The binder, a nanobody (VHH), covered a mostly helical surface of the regulatory protein Spx from Opitutae. That surface ran along a short, alanine-rich helix near the C-terminus, into the tail beyond it, and across a neighbouring patch rich in basic side chains. All structures and outcomes described here were computed, and none was confirmed by experiment.

Target sequence: MSALTFYAHPKCSTCQKARDWLQRHGLAVIEKDIRTTPPSLAELRVMLQGQGGELRRLGNSSGIEYRALGLSAKLATMPEADFLRQLAGNGMLVKRPFLLGAGVALVGFREPAWAAALLKP

Starting binder: QVQLVETGGGLVQAGGSLRLSCAASGNIGSINVMGWYRQAPGKQRELVAAITSRGNTGYADSVQGRFTISRDNAKNAVYLQMNSLTPEDTAVYFCNADVKIDEEYDEWEDYWGQGTQVTVSS

Backbone model:
């Protein structure tokens, strides 16, 4: 796996913390604006596998649009493919930052989790 | 709520070793990643090492090769073996747990121990 792809919202403070952390540790990424370039359906499936099959971990569940669509309640009965298509069609529904590549699948910035995945063992 | 208690700090001569322990209690099923941070006087708290429930580890460059983090899932404990200590390792060491606080919204929060002092004399 060649590069890490970092999907982020440019005005999100959590994304800025992750960006700064990646730079401090010399970790190169290809950054994409999640608002205009959401993760593809294929990337979402890779992330889902990396998150133990837990669909709810991929969603921006505290976000205004996510809540307005009632997705937390609908998730119990929604087919996986339909949920992933909604995320691929609207990056504001995707949990961010979203980091994928080189065997790494991380969503939401949590420094200990990112250290365990990205820093030398 | 999750409570973290560190033990094992102390005074040691340069070149020596210490082993820190941290026991977690409370709602431990919500813990994903545990780790150790440290804060030297006048400096910002920095990550030292982290370990997932599956045993994947990551270390700060300054400690890589000298420190080893380990985890006993049955005891909900994390350990930090610190070898080849130098005065630059002098700091308060904090245990950290990355805890899920909301299942529906998948929200997370850091929990911290009270800290244990490690002092390395030259």
């Amino acid at each position: 796996m060649s590069a890490l792809t970092f999907y982020a919202h440019p005005k999100c403070s959590t994304c800025q913390k992750a960006r700064d952390w990646l730079q401090r540790h010399g970790l190169a990424v290809i950054e994409k604006d999640i608002r205009t370039t959401p993760p593809s359906l294929a990337e979402l499936r890779v992330m889902l596998q990396g998150q133990g099959g837990e669909l709810r971990r991929l969603g921006n569940s505290s976000g205004i649009e996510y809540r307005a669509l009632g997705l937390s309640a609908k998730l119990a009965t929604m087919p996986e493919a339909d949920f992933l298509r909604q995320l691929a069609g609207n990056g504001m529904l995707v949990k961010r930052p979203f980091l994928l590549g080189a065997g790494v699948a991380l969503v939401g910035f949590r420094e200990p989790a990112w250290a365990a995945a990205l820093l030398k063992p | 709520q999750v409570q973290l208690v560190e033990t094992g700090g102390g005074l040691v001569q340069a070149g020596g070793s210490l082993r820190l322990s941290c026991a977690a209690s409370g709602n431990i099923g919500s813990i994903n990643v545990m780790g150790w941070y440290r804060q030297a006087p006048g400096k910002q708290r920095e990550l030292v090492a982290a370990i997932t429930s599956r045993g994947n580890t990551g270390y700060a460059d300054s400690v890589q090769g000298r420190f080893t983090i380990s985890r006993d899932n049955a005891k909900n404990a994390v350990y930090l073996q610190m070898n080849s200590l130098t005065p630059e390792d002098t700091a308060v060491y904090f245990c950290n747990a990355d805890v899920k606080i909301d299942e529906e919204y998948d929200e997370w929060e850091d929990y911290w121990g009270q800290g244990t002092q490690v002092t390395v004399s030259s």

Residues are numbered sequentially along each chain, not by an antibody scheme. Substitutions always refer to the binder, and each design was built on and compared with the baseline, the best design up to that point.

In the starting model, binder V33 (CDR1), A50 (CDR2) and framework residues Y37 and L47 lay against the target helix around E111 and P112. Binder Y59 and Q64 held the target's tail at K120 and P121, while CDR3 reached across target R56, R57, S61, K95 and R110.

Per the model, V33L+A50V probably impaired recognition of the target severely. Both original side chains had rested on target P112, with V33 also touching A113, and the variant could not be placed reliably. Both replacements add bulk, so crowding against the helix is a plausible cause, though neither was tested alone.

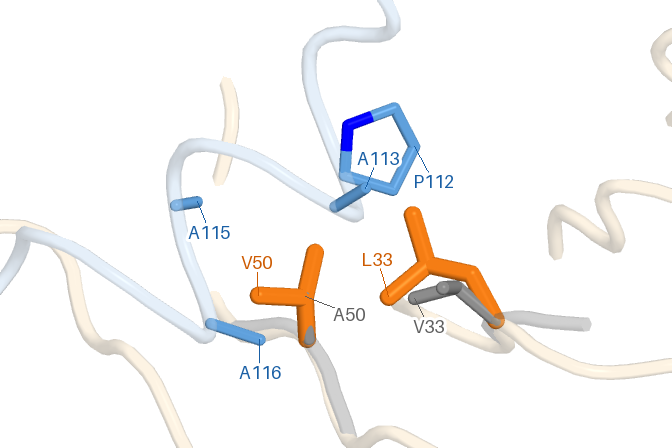
V33L+A50V overlaid on the baseline pose near target P112, A113, A115 and A116, with old side chains in gray, new ones in orange and target residues in blue. Throughout, dashed lines are the polar contacts of just the one model drawn; the text counts only contacts that most of the models share.

For V33K+Y105H, the predicted verdict was a large loss, with no dependable binding pose. Lysine put a long, charged chain where valine had met the nonpolar target residues P112 and A113. In CDR3, histidine replaced a tyrosine that had leaned on target S61 and R67 and made a backbone hydrogen bond to S61. Either change could have contributed.

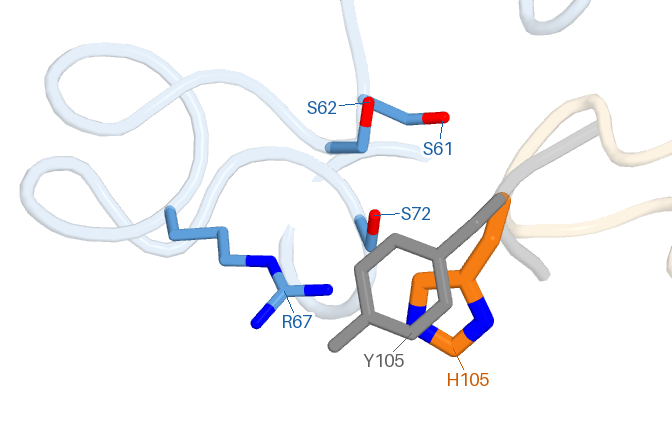
Y105H overlaid on the baseline pose beside target S61, S62, R67 and S72.

With V33N+N96D, the binder was expected to bind far worse. The model again found no convincing pose. Both positions faced target P112, although N96 in CDR3 had only grazed it, and an amide and a carboxylate are poor partners for a proline ring. Larger, charged and polar replacements for V33 had now all accompanied large losses, suggesting a need for a compact hydrophobic residue, but each had come with a second substitution.

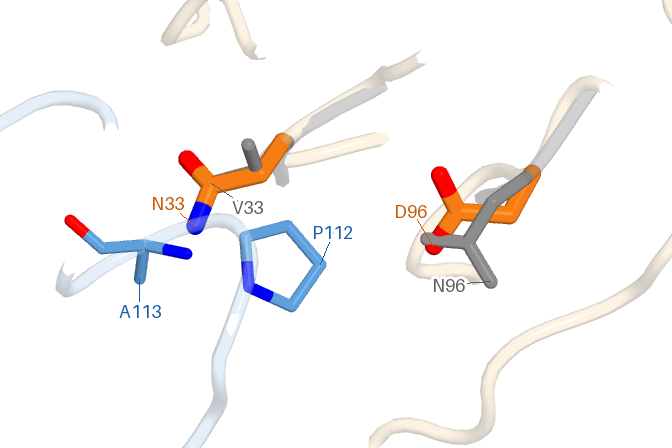
V33N+N96D overlaid on the baseline pose at target P112 and A113.

Computed against the baseline, N32E+T57A came out positive for binding. In CDR1, N32 had lacked a steady partner, whereas E32 formed a salt bridge with target R57. CDR2 position 57 only skimmed the target's tail before and after. The new charge pair is the likelier explanation, and the gain came despite binder D98 losing its packing on target R110 and D106 its hydrogen bond to target K95. This design became the baseline.

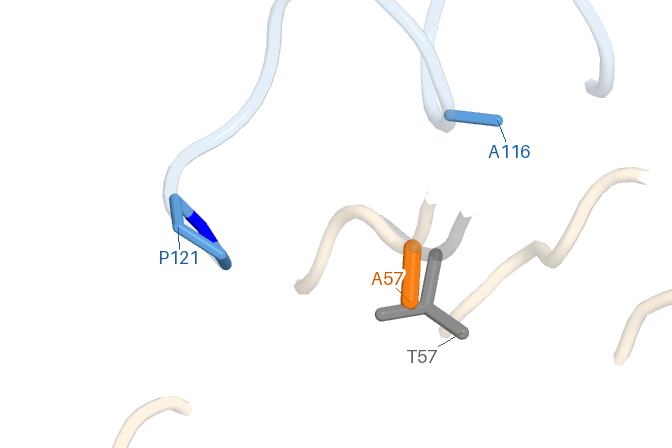
T57A beside target A116 and P121.

Judged against that baseline, W108H+D110A conferred no clear change in predicted binding. In CDR3, histidine lay against target R110 as tryptophan had, while alanine gave up a salt bridge to the same arginine. Binder E32 picked up a bridge to R110, which may have compensated, and the hydrogen bonds from binder Y59 and Q64 shifted to target L119. The pair was not kept.

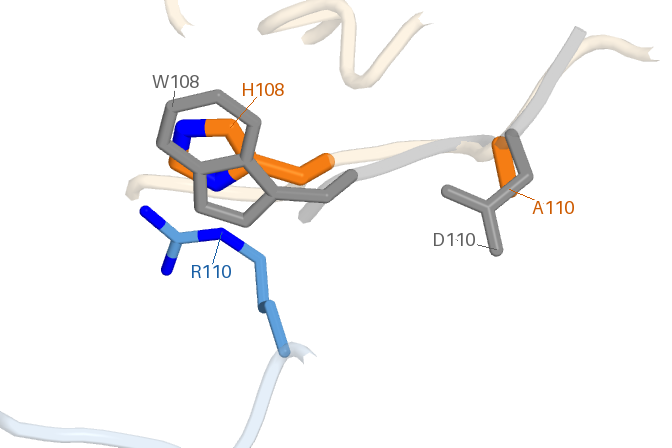
W108H+D110A around target R110.

Predicted binding with Y105I+W108H worsened. Isoleucine kept both the backbone hydrogen bond and the packing at target S61, but H108 now made only slight contact with target R110. Weaker cover of that arginine may have mattered, although binder K100 also gained a salt bridge with target E54, so the contacts gave no clean explanation.

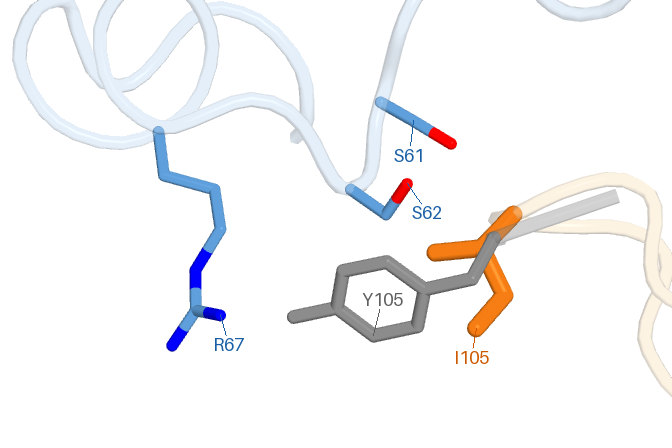
Y105I near target S61, S62 and R67.

According to the model, N56R+D110A probably enhanced recognition of the target. In CDR2, N56 had hardly reached target A116. The arginine hydrogen-bonded to the backbone of target A116, A117 and L119 and packed against A116 and P121. The end of a helix exposes carbonyl oxygens, which suit a long, positively charged hydrogen-bond donor, so this plausibly drove the gain. A110 again gave up its bridge to target R110, while binder Y37 gained contact with target P112 and D106 recovered its bond to target K95. Both substitutions were carried forward.

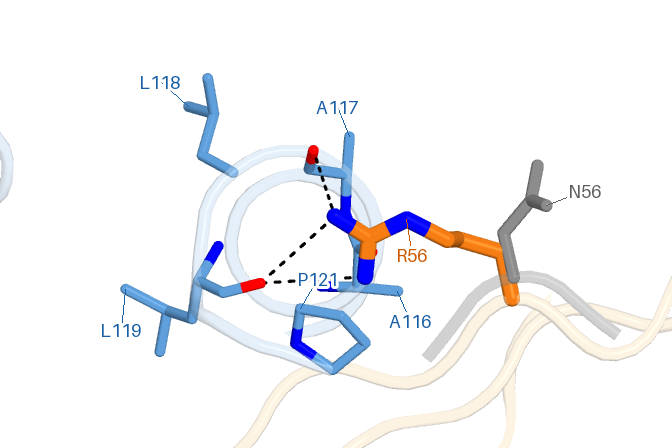
N56R among target A116, A117, L118, L119 and P121.

The computed verdict on R56L+G58V was a large loss, and no reliable pose emerged. Leucine cannot supply the side-chain hydrogen bonds that binder R56 had made to the helix end. Valine also added a branched side chain where G58 in CDR2 had passed lightly over target A115, A116, L119 and K120. Lost bonds and crowding could both have played a part.

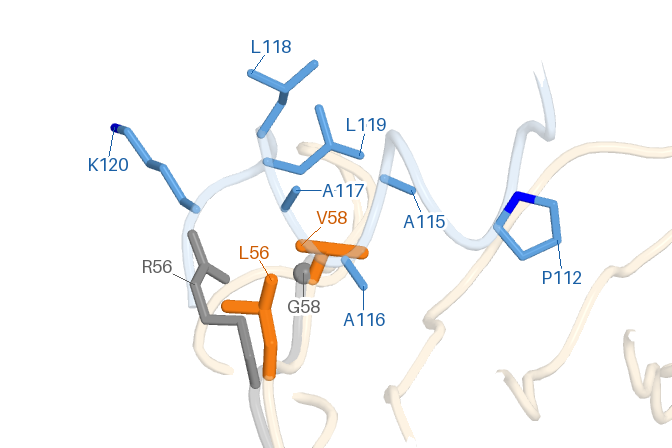
R56L+G58V overlaid on the baseline pose along target A115 through K120.

With S30R+W108H, the binder was expected to bind about equally well. CDR1 position 30 had no lasting target contact as either serine or arginine, and H108 still rested on target R110. Binder E32 gained a bridge to R110, while Y37 and Q64 lost packing on target P112 and K120, respectively. The baseline stayed as it was.

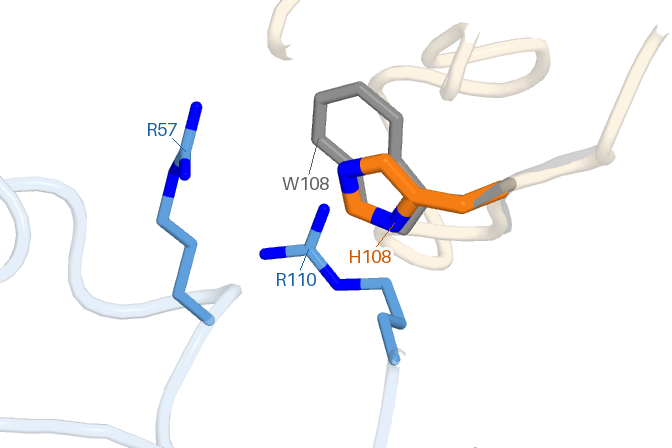
W108H near target R57 and R110.

Compared with the baseline, T52V+A57L was computed to be negative for binding. CDR2 position 52 only brushed target A116 with either side chain, while L57 settled against target P121 and binder R56 added contact with target A117. Farther away, binder D106 lost its hydrogen bond and salt bridge to target K95. The extra nonpolar contact may not have made up for those polar losses.

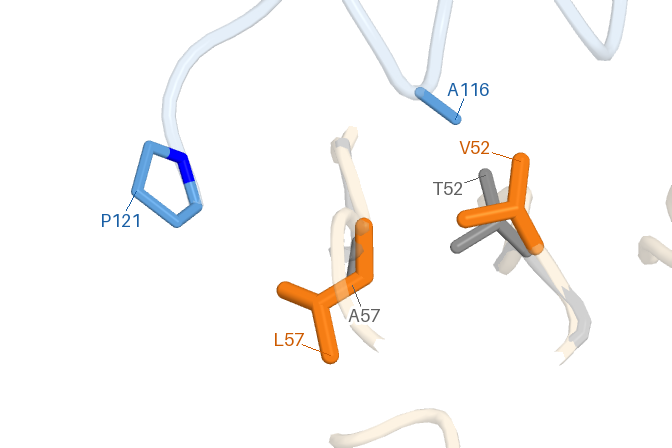
T52V+A57L beside target A116 and P121.

Judged against the baseline, R54G+W108H made little difference to predicted binding. CDR2 position 54 had no steady partner before or after, consistent with its arginine being dispensable. H108 both packed against and hydrogen-bonded to target R110, and binder E32 bridged to it too, while Y37 lost contact with target P112. Neither substitution was retained.

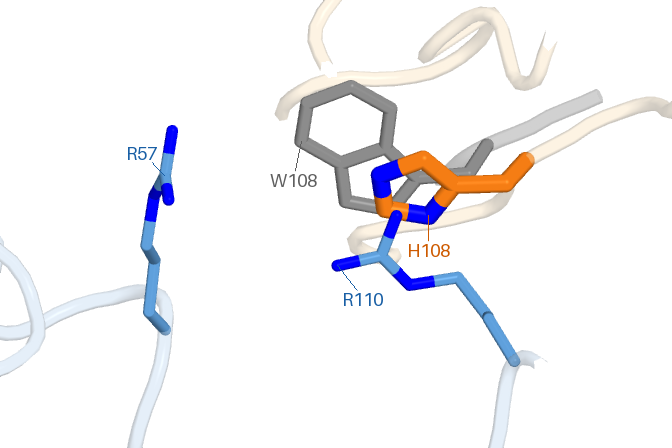
W108H with target R57 and R110.

Modelled binding with M34L+W108H held. CDR1 position 34 stayed out of the interface, and histidine again took over the contact with target R110. As before, binder E32 gained a bridge to R110 and Y37 let go of target P112. Histidine thus looked like a workable stand-in for W108 in most pairings, with no evident advantage, and the baseline was unchanged.

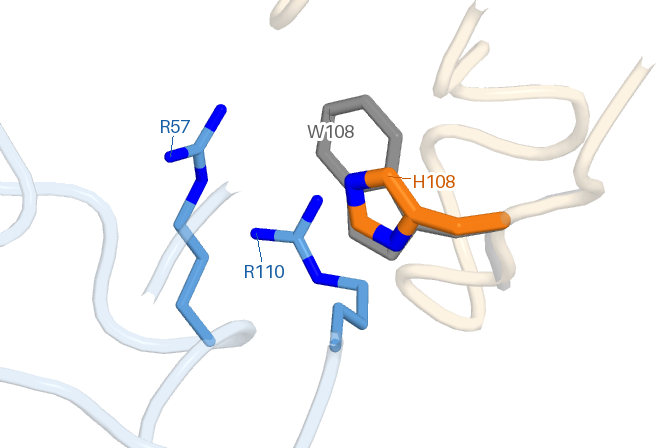
W108H shown against target R57 and R110.

Per the model, A50F+W108D probably impaired recognition greatly, leaving no trustworthy pose. Binder A50 had fitted against target P112 and A116, where a phenyl ring would likely clash, echoing the design that contained A50V. Aspartate could in principle pair with target R110, but it lacks the flat ring that had covered that residue. The two effects could not be separated.

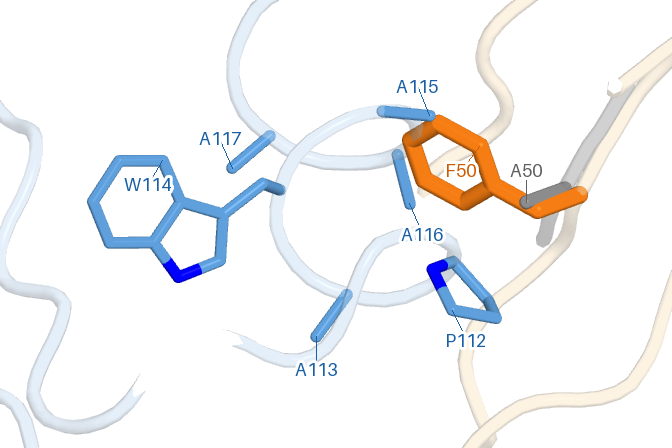
A50F overlaid on the baseline pose against target P112 through A117.

For N96L+Y105P, the predicted verdict was neutral. Leucine turned a glancing contact with target P112 into real packing. Proline, which has no backbone NH, lost the hydrogen bond to target S61 and drew away from it. Binder K100 gained contact with target R57, while Y37, R56 and D106 each lost an interaction. Gains and losses may have cancelled, and the pair was not adopted.

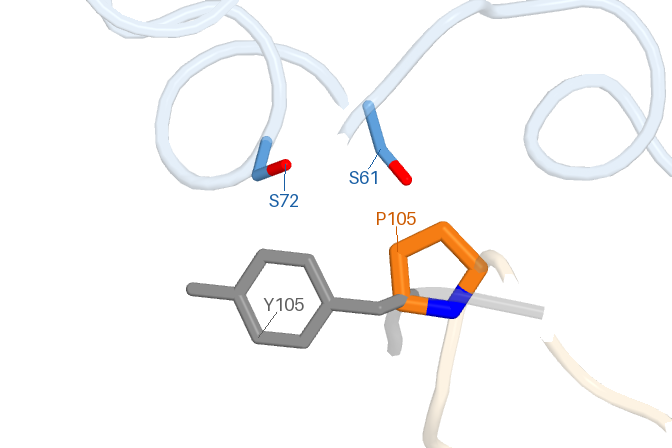
Y105P near target S61 and S72.

With G58A+D98E, the binder was expected to bind far worse. The contacts did not explain this: A58 packed against target A116 and L119, E98 in CDR3 kept the salt bridge to target R110 and also reached P112, and only the packing of binder Q64 on target K120 disappeared. Since both replacements for G58 accompanied large losses, that position may need glycine's small size or backbone freedom, though neither was isolated.

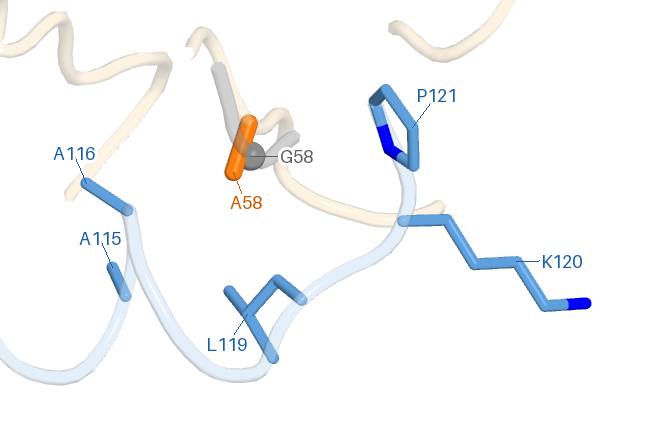
G58A beside target A115, A116, L119, K120 and P121.

Computed against the baseline, E103P+E104Y was positive for binding. In CDR3, Y104 kept the backbone hydrogen bond that glutamate had made to target R56, added packing on that arginine and on target S72, and hydrogen-bonded to the backbone of target A73. Tyrosine suits such a site, offering a broad ring and a polar tip. P103 touched target R56 as lightly as E103 had, but may have helped by stiffening the loop or removing a negative charge near target E54. This design became the baseline.

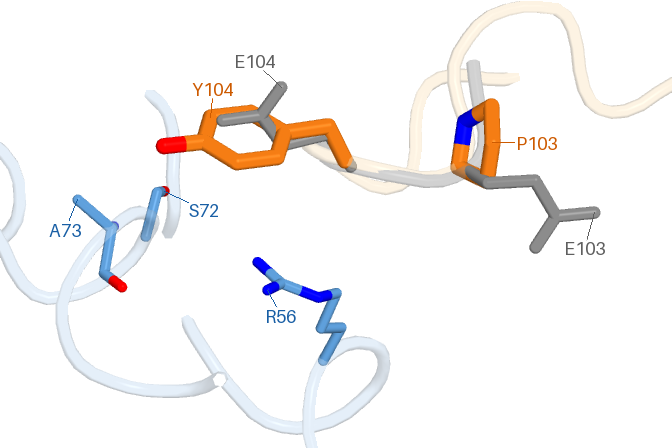
E103P+E104Y at target R56, S72 and A73.

Judged against the new baseline, E32Y+R56N conferred diminished binding in the model. Tyrosine lost the salt bridge to target R57, and the shorter asparagine lost the hydrogen bonds to the backbone of target A116, A117 and L119. Binder A50 and Q64 also lost contacts, and Y59 shifted its backbone bond from target K120 to L119. The result supported the earlier readings of binder E32 and R56 without apportioning the loss between them.

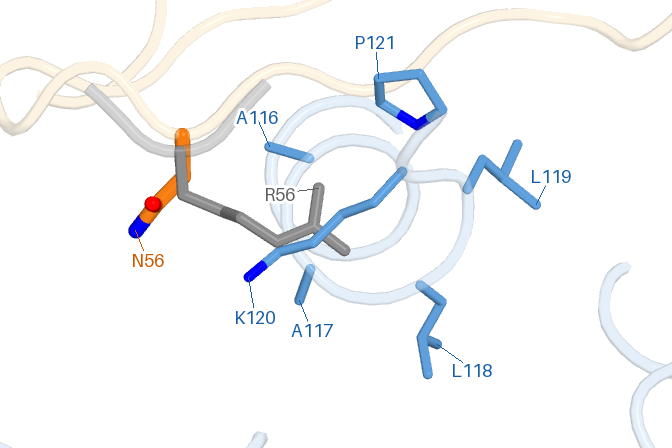
R56N along target A116 through P121.

The best design overall carried N32E+N56R+T57A+E103P+E104Y+D110A. It was predicted to bind far better than the starting binder, and its interface was modelled with confidence.

Final binder: QVQLVETGGGLVQAGGSLRLSCAASGNIGSIEVMGWYRQAPGKQRELVAAITSRGRAGYADSVQGRFTISRDNAKNAVYLQMNSLTPEDTAVYFCNADVKIDPYYDEWEAYWGQGTQVTVSS

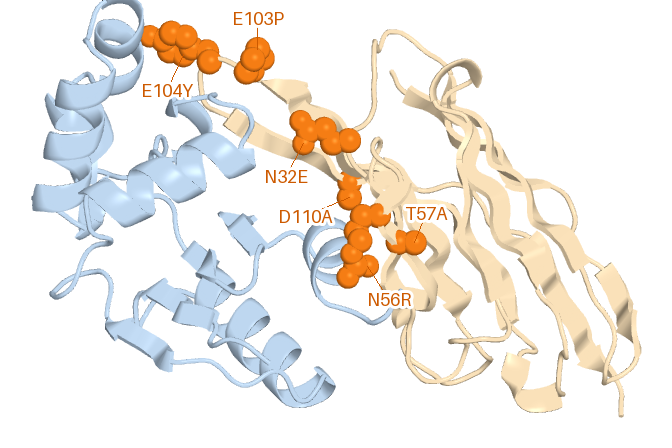
The whole final complex, with the target in pale blue, the binder in pale orange and the side chains that differ from the start as orange spheres.

Taken together, the predictions favored a close fit of small binder residues against the target helix: V33 and A50 at P112, A113 and A116, with G58 nearby. Binder Y37 and L47 flanked this patch at target E111, and Y59 and Q64 held the tail. Around that core, the favored design placed an arginine at binder position 56 against the backbone at the helix end, an acid at 32 against target R57, and a tyrosine at 104 against target R56, S72 and A73. Binder D106 paired with target K95, while D98 and a ring at 108 covered target R110. The acid at binder 110 appeared dispensable, and changes at 30, 34 and 54 brought no evident benefit.

The predictions argued against added bulk at binder 33, 50 or 58, polar or charged groups facing target P112, and giving up the long hydrogen-bond donor at binder 56. Extra contacts alone did not ensure better predicted binding, and because every design changed two residues at once, these preferences for individual positions remain inferences.